Student: The target is an archaeal branched-chain amino acid ABC transporter ATP-binding protein: MTDRDQADATSDHPPEAEGADGVVVENVDVAYGDLQVLWDVSLEIAAEDRIVALVGPNGAGKTTLLKTISGLLRPTDGRIELFGTDSADLSPAEIVRRGFVHVPEARNLFTEMSVQENLQMGAYTTREQYQETLADVYNVFPVLEERADQAAGTLSGGEQQMLAIGRGLMARPRILALDELSVGLAPQLTERVFRKVDDISDEVTVLLTEQHVTEALELADRAFLLENGRVVAEGSGDYLLESEHIREAYLRG

The starting binder is a nanobody: QVKLEESGGGSVQTGGSLRLTCAASGRTDDIYIVGWFRQAPGKEREFVSGINLRTGIKGYADSVKGRFTISRDNAKNTVDLQMNSLKPEDTAIYYCAAVDLNRGNIFGFEIDYWGQGTQVTVSS

Structure prediction before any mutation:
Amino acid sequence: MTDRDQADATSDHPPEAEGADGVVVENVDVAYGDLQVLWDVSLEIAAEDRIVALVGPNGAGKTTLLKTISGLLRPTDGRIELFGTDSADLSPAEIVRRGFVHVPEARNLFTEMSVQENLQMGAYTTREQYQETLADVYNVFPVLEERADQAAGTLSGGEQQMLAIGRGLMARPRILALDELSVGLAPQLTERVFRKVDDISDEVTVLLTEQHVTEALELADRAFLLENGRVVAEGSGDYLLESEHIREAYLRG
Amino acid sequence: QVKLEESGGGSVQTGGSLRLTCAASGRTDDIYIVGWFRQAPGKEREFVSGINLRTGIKGYADSVKGRFTISRDNAKNTVDLQMNSLKPEDTAIYYCAAVDLNRGNIFGFEIDYWGQGTQVTVSS
């Protein structure tokens, strides 16, 4: 039994329903009033995926899609299935309880509180379970444990990003959606954060949104390119890096 | 919807104590975090203390640790802030705030509801 299999056996394993492995987005349209932002979007995140990337330029609809999966926006057409249940039947709170957690671009840390207190505010489990979860987060981000008692505002930007990710992990997600992690980070810090995302993906399926296409594709097992609210390409990260569309639009310039 | 009403503000001398109460009414079942913020004249609103209603875990800004205690009363559906050893620097309007699991992105910790505020004044 691998470490991954052992961790899965000890964490959380609700009974599987038919089609219960992950997230299925089928022909989804989303609009803000008269302004349609997503057009006939279809994609799938499976339980066996480690890192799925949703890439594309700013304004392509990536955050709108994450909010729609999270239940904060409703599709105007199409459907989303979360872990075997139609999202139309679920509140945002029920979606989180089923294991879809969205860490947004804005970190909104309680900068006057300690690092540990910030992490603990994300907890969604009982007192006994959150201690184990906190220990797991510290294993992923040892620097947060080292600085557990200091005010979150004293952390570097990369450490604050790790704290925001850790706070999302405190909810014990099945799928952790990370929205534009690299915004505002120097390249060296971005690389460090992405390595931690790769580590996390051994235990939790990660949905990563990025406008820096190359870096995200290098990390991802599977990826979807979103442009003007439409999925215009999909495949493995490596396949997309070599595709004519990606090379002409994002790599040549 | 959710309505937050603060009470318990007032004037006190340095070293004194006050107890603020935030009463929540409406659909409160999915309120995730209740917190206290304050805003002194000419300053930005700042976090004071919060409680995660799922776990009972509490957090405090460094400036109030050891002096302020946040607690909840589930029977009354209230969250209290006990403020001891008050200093002139604690003078501010104190606001109750809540994060709703169903209204905002909870892992962005956006505040979905604010109370109207209650004045706390600490004189020398």

How does it sit on the target?

Tutor: Numbering each chain sequentially, CDR3 places Phe107 against target Val96, Val101, Gly168 and Ala171, and Phe109 against target Phe110, Met121 and Arg167. CDR1 and CDR2 gather around the target's Gln120 to Tyr124, where a helix runs into a loop, while the framework meets target Phe110, Glu112, Met113 and Glu117. The structures, like every gain, loss or lack of change in binding, are computed rather than measured.

Student: What does Phe109Ala, in CDR3, do in the first round?

Tutor: The variant is predicted to bind much more weakly than the start, and no reliable pose emerges. Alanine lacks the ring that lies against target Phe110, Met121 and Arg167, suggesting that this packing anchors the loop. Phe109 stays.

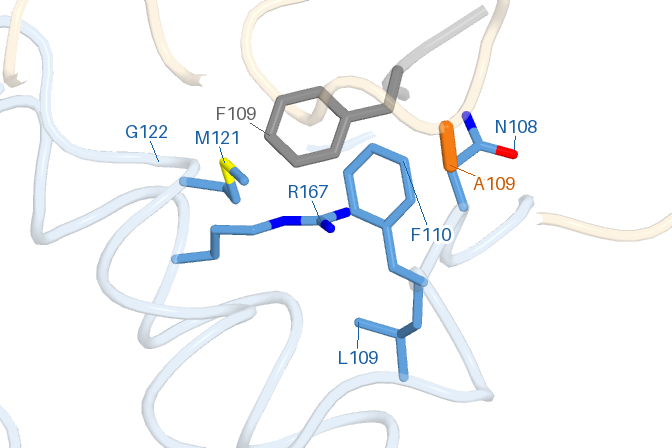
Phe109Ala near target Phe110, Met121 and Arg167, with the old side chain gray, the new one orange and target residues blue. Only one of the repeated predictions is pictured each time, with dashes for its possible hydrogen bonds; only those that persist from model to model count as bonds in the text.

Student: What about Tyr32Phe + Arg54Tyr, in CDR1 and CDR2?

Tutor: This pair is predicted to bind more tightly and becomes the best design so far. Binder residue 32 gives up hydrogen bonds to the backbone of target Gly122 and Ala123, but its ring rests on Gly122 and Tyr124. At binder position 54, a positive charge near target Arg97 gives way to a hydrogen bond with it. Relief of repulsion may help, though neither substitution is tested alone.

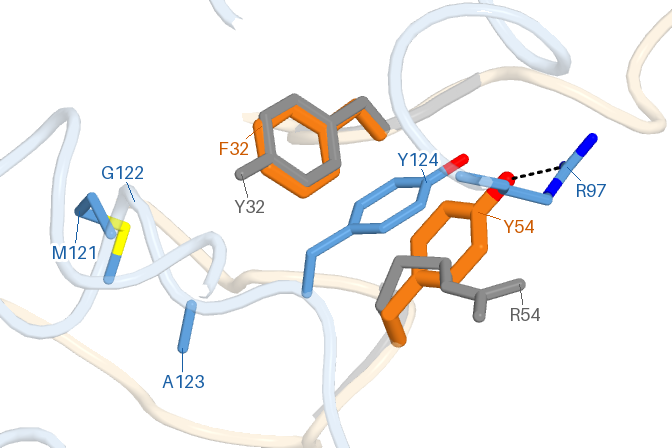
Tyr32Phe + Arg54Tyr beside target Arg97, Gly122, Ala123 and Tyr124.

Student: And Lys58Val + Asn102Leu, in CDR2 and CDR3?

Tutor: That design is predicted to bind far more weakly than the best so far, so both are dropped. Binder residue 58 only grazes the target either way. Asn102, however, hydrogen-bonds to target Ser91 and the Ala93 backbone, whereas leucine just leans on target Pro92. Binder Asp30 also loses its salt bridge to target Arg97. The missing hydrogen bonds are a plausible cause, but the pairing leaves that open.

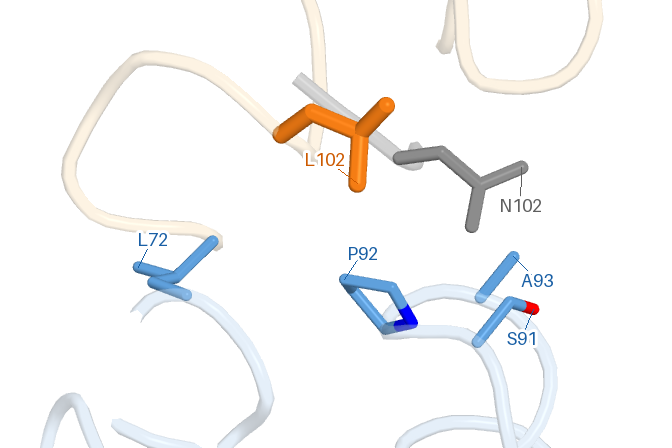
Asn102Leu with target Ser91, Pro92 and Ala93.

Student: How does Ile106Gly, in CDR3, fare?

Tutor: It is predicted to bind much more tightly and is carried forward. Isoleucine touches target Pro92 and Val96, while glycine makes no lasting contact. Elsewhere, binder Phe37 gains packing against target Phe110, and the backbone of binder Tyr60 hydrogen-bonds to target Glu117. The local contacts do not explain the gain; perhaps a smaller, more flexible residue lets the whole nanobody settle better.

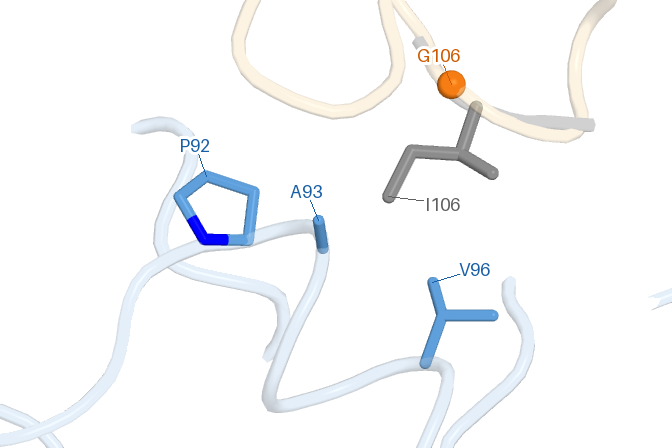
Ile106Gly next to target Pro92, Ala93 and Val96.

Student: What happens with Gly59Leu, in CDR2?

Tutor: With leucine, the nanobody is predicted to bind much more weakly. Glycine only brushes the target; leucine presses against target Glu117 and Met121. Meanwhile, binder Tyr60 loses its bond to Glu117, and binder Phe47 leaves target Phe110. The added bulk seems to displace its neighbours, and Gly59 stays.

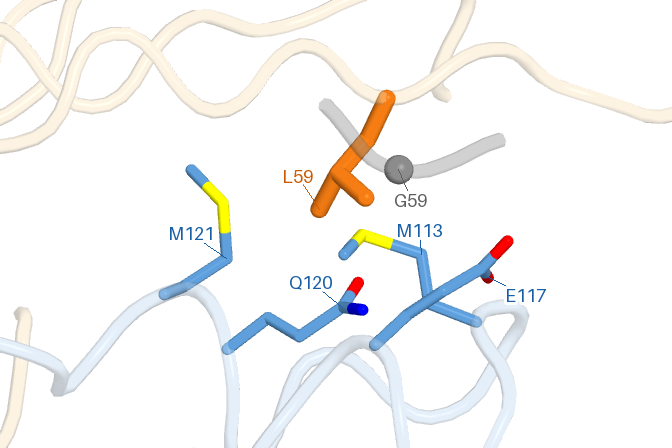
Gly59Leu among target Met113, Glu117 and Met121.

Student: What does Tyr54Ala do?

Tutor: Predicted binding is about the same. Alanine loses the hydrogen bond to target Arg97 but still touches target Tyr124, so that bond looks dispensable. If this position contributes to the earlier gain, removing arginine probably matters more than adding tyrosine. The best design so far keeps Tyr54.

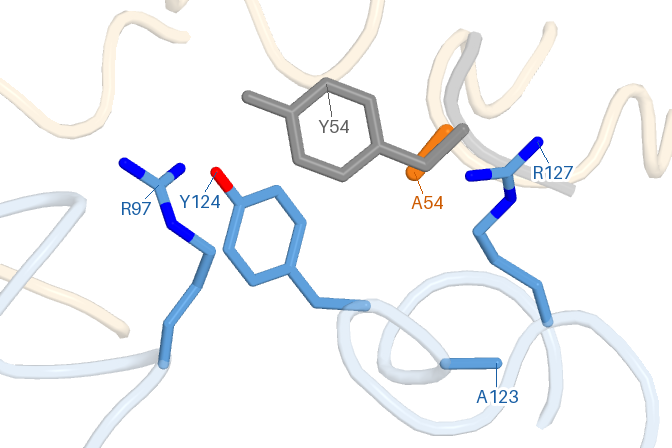
Tyr54Ala with target Arg97 and Tyr124.

Student: And Phe32Ile, back in CDR1?

Tutor: This one is predicted to bind more weakly, so Phe32 remains. In the best design so far, the ring covers target Gly122, Ala123 and Tyr124; isoleucine reaches only Tyr124. A flat ring probably fits this stretch of backbone better than a branched chain.

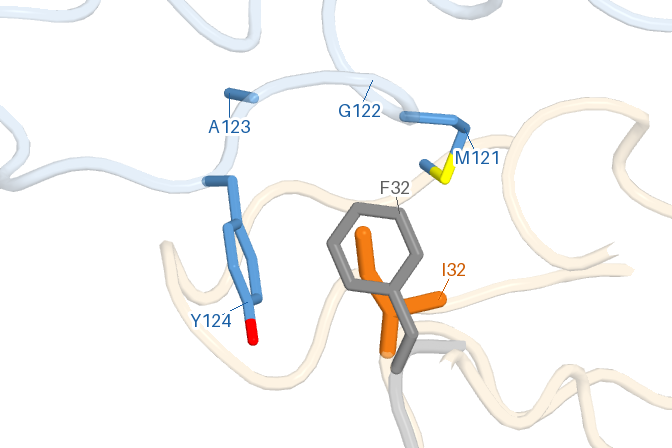
Phe32Ile beside target Gly122, Ala123 and Tyr124.

Student: What comes of Leu101Phe + Gly108Arg, both in CDR3?

Tutor: The result is predicted to bind far more weakly, and neither is kept. Phenylalanine adds target Val96 to leucine's contacts with Ala93 and Tyr124. Arginine preserves the backbone hydrogen bond to target Asn108 and reaches Pro104, but brings its charge near target Lys67. Binder Asp30 and Phe32 also lose contacts. Repulsion, or crowding from either substitution, could be responsible.

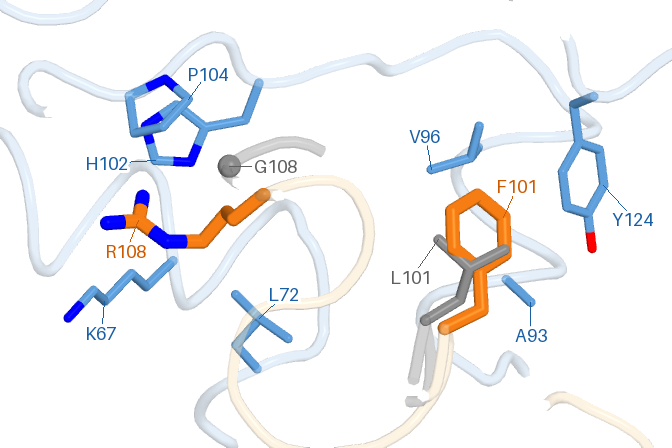
Leu101Phe + Gly108Arg with target Lys67, Ala93, Val96, Pro104 and Tyr124.

Student: How about Asn52Lys + Gly108Gln, in CDR2 and CDR3?

Tutor: It is predicted to bind much more weakly and is set aside. Binder Asn52 hydrogen-bonds to the backbone of target Met121 and Ala123, a geometry that the longer lysine is unlikely to reproduce. Glutamine might also disturb CDR3 near target Asn108. With no dependable pose for the variant, both ideas remain guesses.

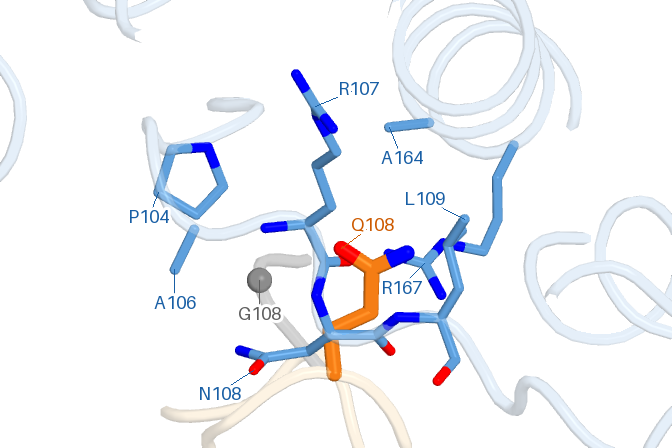
Gly108Gln, laid onto the earlier design's pose, near target Pro104, Asn108 and Arg167.

Student: And Gly50Tyr + Gly108Tyr, in the same loops?

Tutor: Again the design is predicted to bind far more weakly, so both glycines stay. Binder Gly50 hardly reaches target Met121, whereas tyrosine contacts Met113 and Met121 and hydrogen-bonds to Gln120. Binder Tyr108 adds target Leu72, His102 and Pro104. Yet the pose shifts, and binder Phe32 and Phe37 lose contacts, suggesting that the original fit cannot accommodate one or both rings.

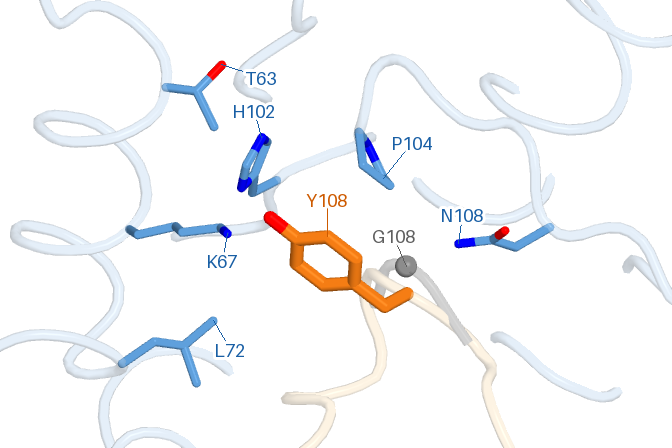
Gly108Tyr among target Leu72, His102, Pro104 and Asn108.

Student: What does the round with Tyr54Arg + Phe109Gly show?

Tutor: This variant is predicted to bind much more weakly and is discarded. Arginine again sits near target Arg97, although it hydrogen-bonds to the target's Tyr124 backbone. Glycine gives up the ring's packing on target Phe110, Met121 and Arg167, and framework contacts with Phe110 disappear too. Judging from Phe109Ala, losing the ring could be enough.

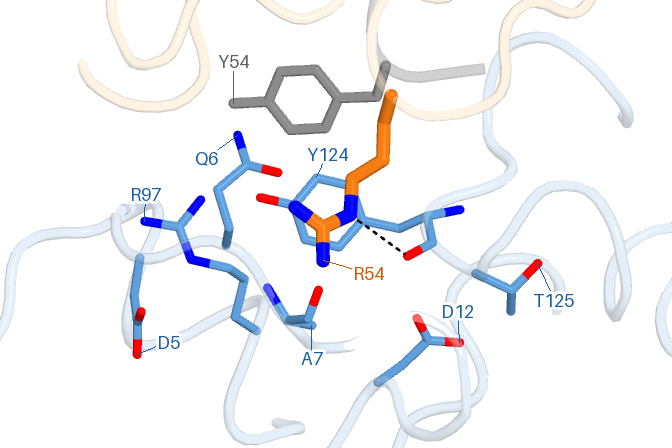
Tyr54Arg near target Arg97, Tyr124 and Thr125.

Student: What about Lys58Arg, in CDR2?

Tutor: Predicted binding is essentially unchanged, and Lys58 stays. Both side chains are positive and only skim target Glu117 and Met121, so the swap alters little at the interface.

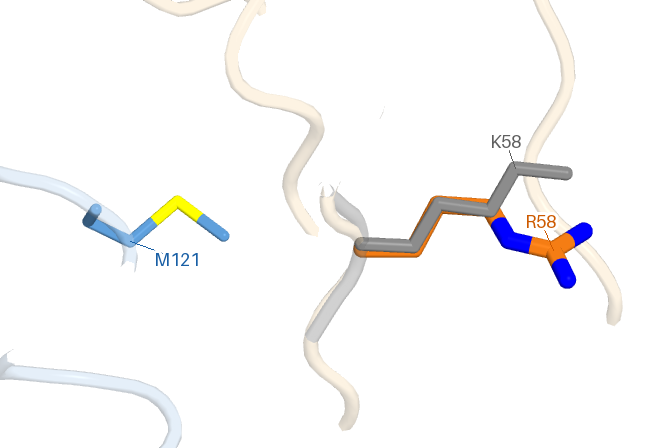
Lys58Arg beside target Met121.

Student: How does Tyr54Val + Phe109Leu turn out?

Tutor: The pair is predicted to bind more weakly and is not adopted. Valine keeps contact with target Tyr124 without bonding to Arg97, much as the tolerated alanine does. Leucine retains target Arg167 but loses Phe110 and Met121. That points to binder position 109, where being hydrophobic is apparently not enough.

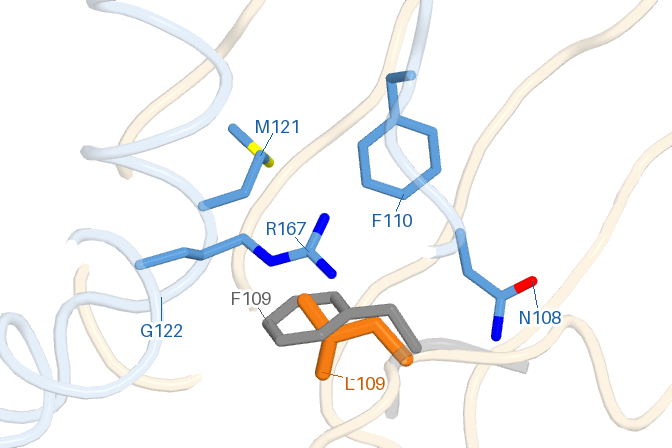
Phe109Leu with target Phe110, Met121 and Arg167.

Student: And Asp30Gln + Ile57Val, in CDR1 and CDR2?

Tutor: It is predicted to bind about as tightly as the best design so far, which stands. Glutamine loses the salt bridge to target Arg97 but still meets Ala93, and valine keeps isoleucine's contacts with target Gln120 and Tyr130. The salt bridge seems to add little, unless the two substitutions offset each other.

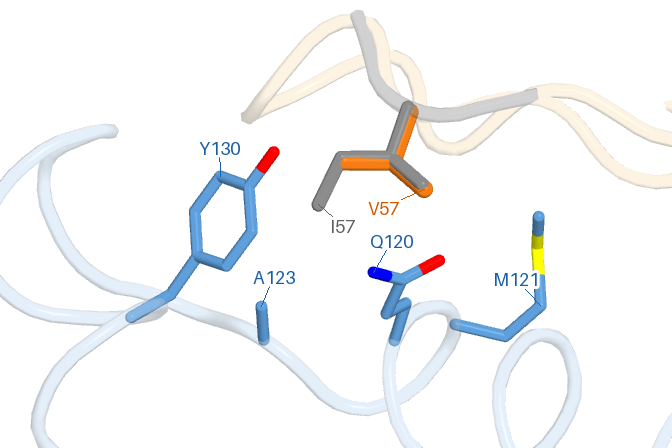
Ile57Val near target Gln120 and Tyr130.

Student: What happens with Thr55Leu + Asn105Gly, in CDR2 and CDR3?

Tutor: The nanobody is predicted to bind more tightly, and both are kept. Threonine rests only on target Ala123; leucine extends to Arg127 and Tyr130, and its backbone hydrogen-bonds to Arg127. Glycine gives up asparagine's contact with target Pro104 and just brushes Leu72 and His102. Broader hydrophobic packing, a freer CDR3, or both could explain the gain.

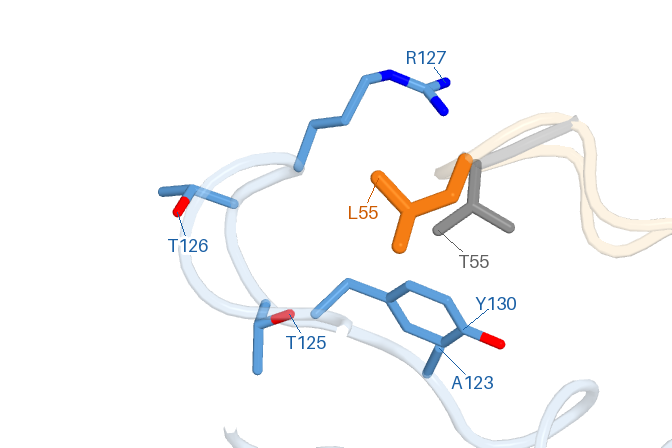
Thr55Leu beside target Ala123, Arg127 and Tyr130.

Student: Which design is best overall?

Tutor: The one carrying Tyr32Phe + Arg54Tyr + Thr55Leu + Asn105Gly + Ile106Gly, which is predicted to bind much more tightly than the start: QVKLEESGGGSVQTGGSLRLTCAASGRTDDIFIVGWFRQAPGKEREFVSGINLYLGIKGYADSVKGRFTISRDNAKNTVDLQMNSLKPEDTAIYYCAAVDLNRGGGFGFEIDYWGQGTQVTVSS

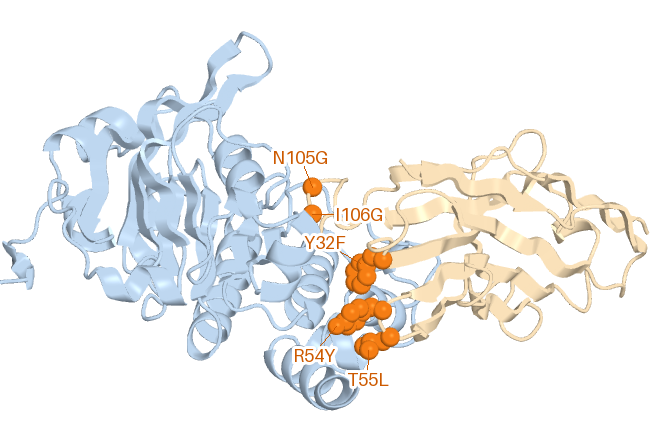
The final complex, with the target pale blue, the binder pale orange and side chains that differ from the start as orange spheres.

Student: So what does this target want from a binder?

Tutor: The predictions favor phenylalanine at binder position 109, against target Met121 and Arg167, and at 32, over target Gly122 and Tyr124. Binder Phe107 occupies a hydrophobic patch and Asn52 hydrogen-bonds to target backbone, though neither is tested alone. Paired substitutions also suggest leucine at binder position 55, reaching target Tyr130, and a hydrogen-bonding asparagine at 102.

Small residues count too: glycine is favored at binder positions 106 and 59, and less certainly at 50, 105 and 108. Position 54 accepts tyrosine or alanine, and 58 either lysine or arginine. The predictions argue against shrinking the rings at 32 and 109, putting bulk in place of those glycines even when it adds contacts, and, more tentatively, placing positive charge beside target Arg97 or Lys67.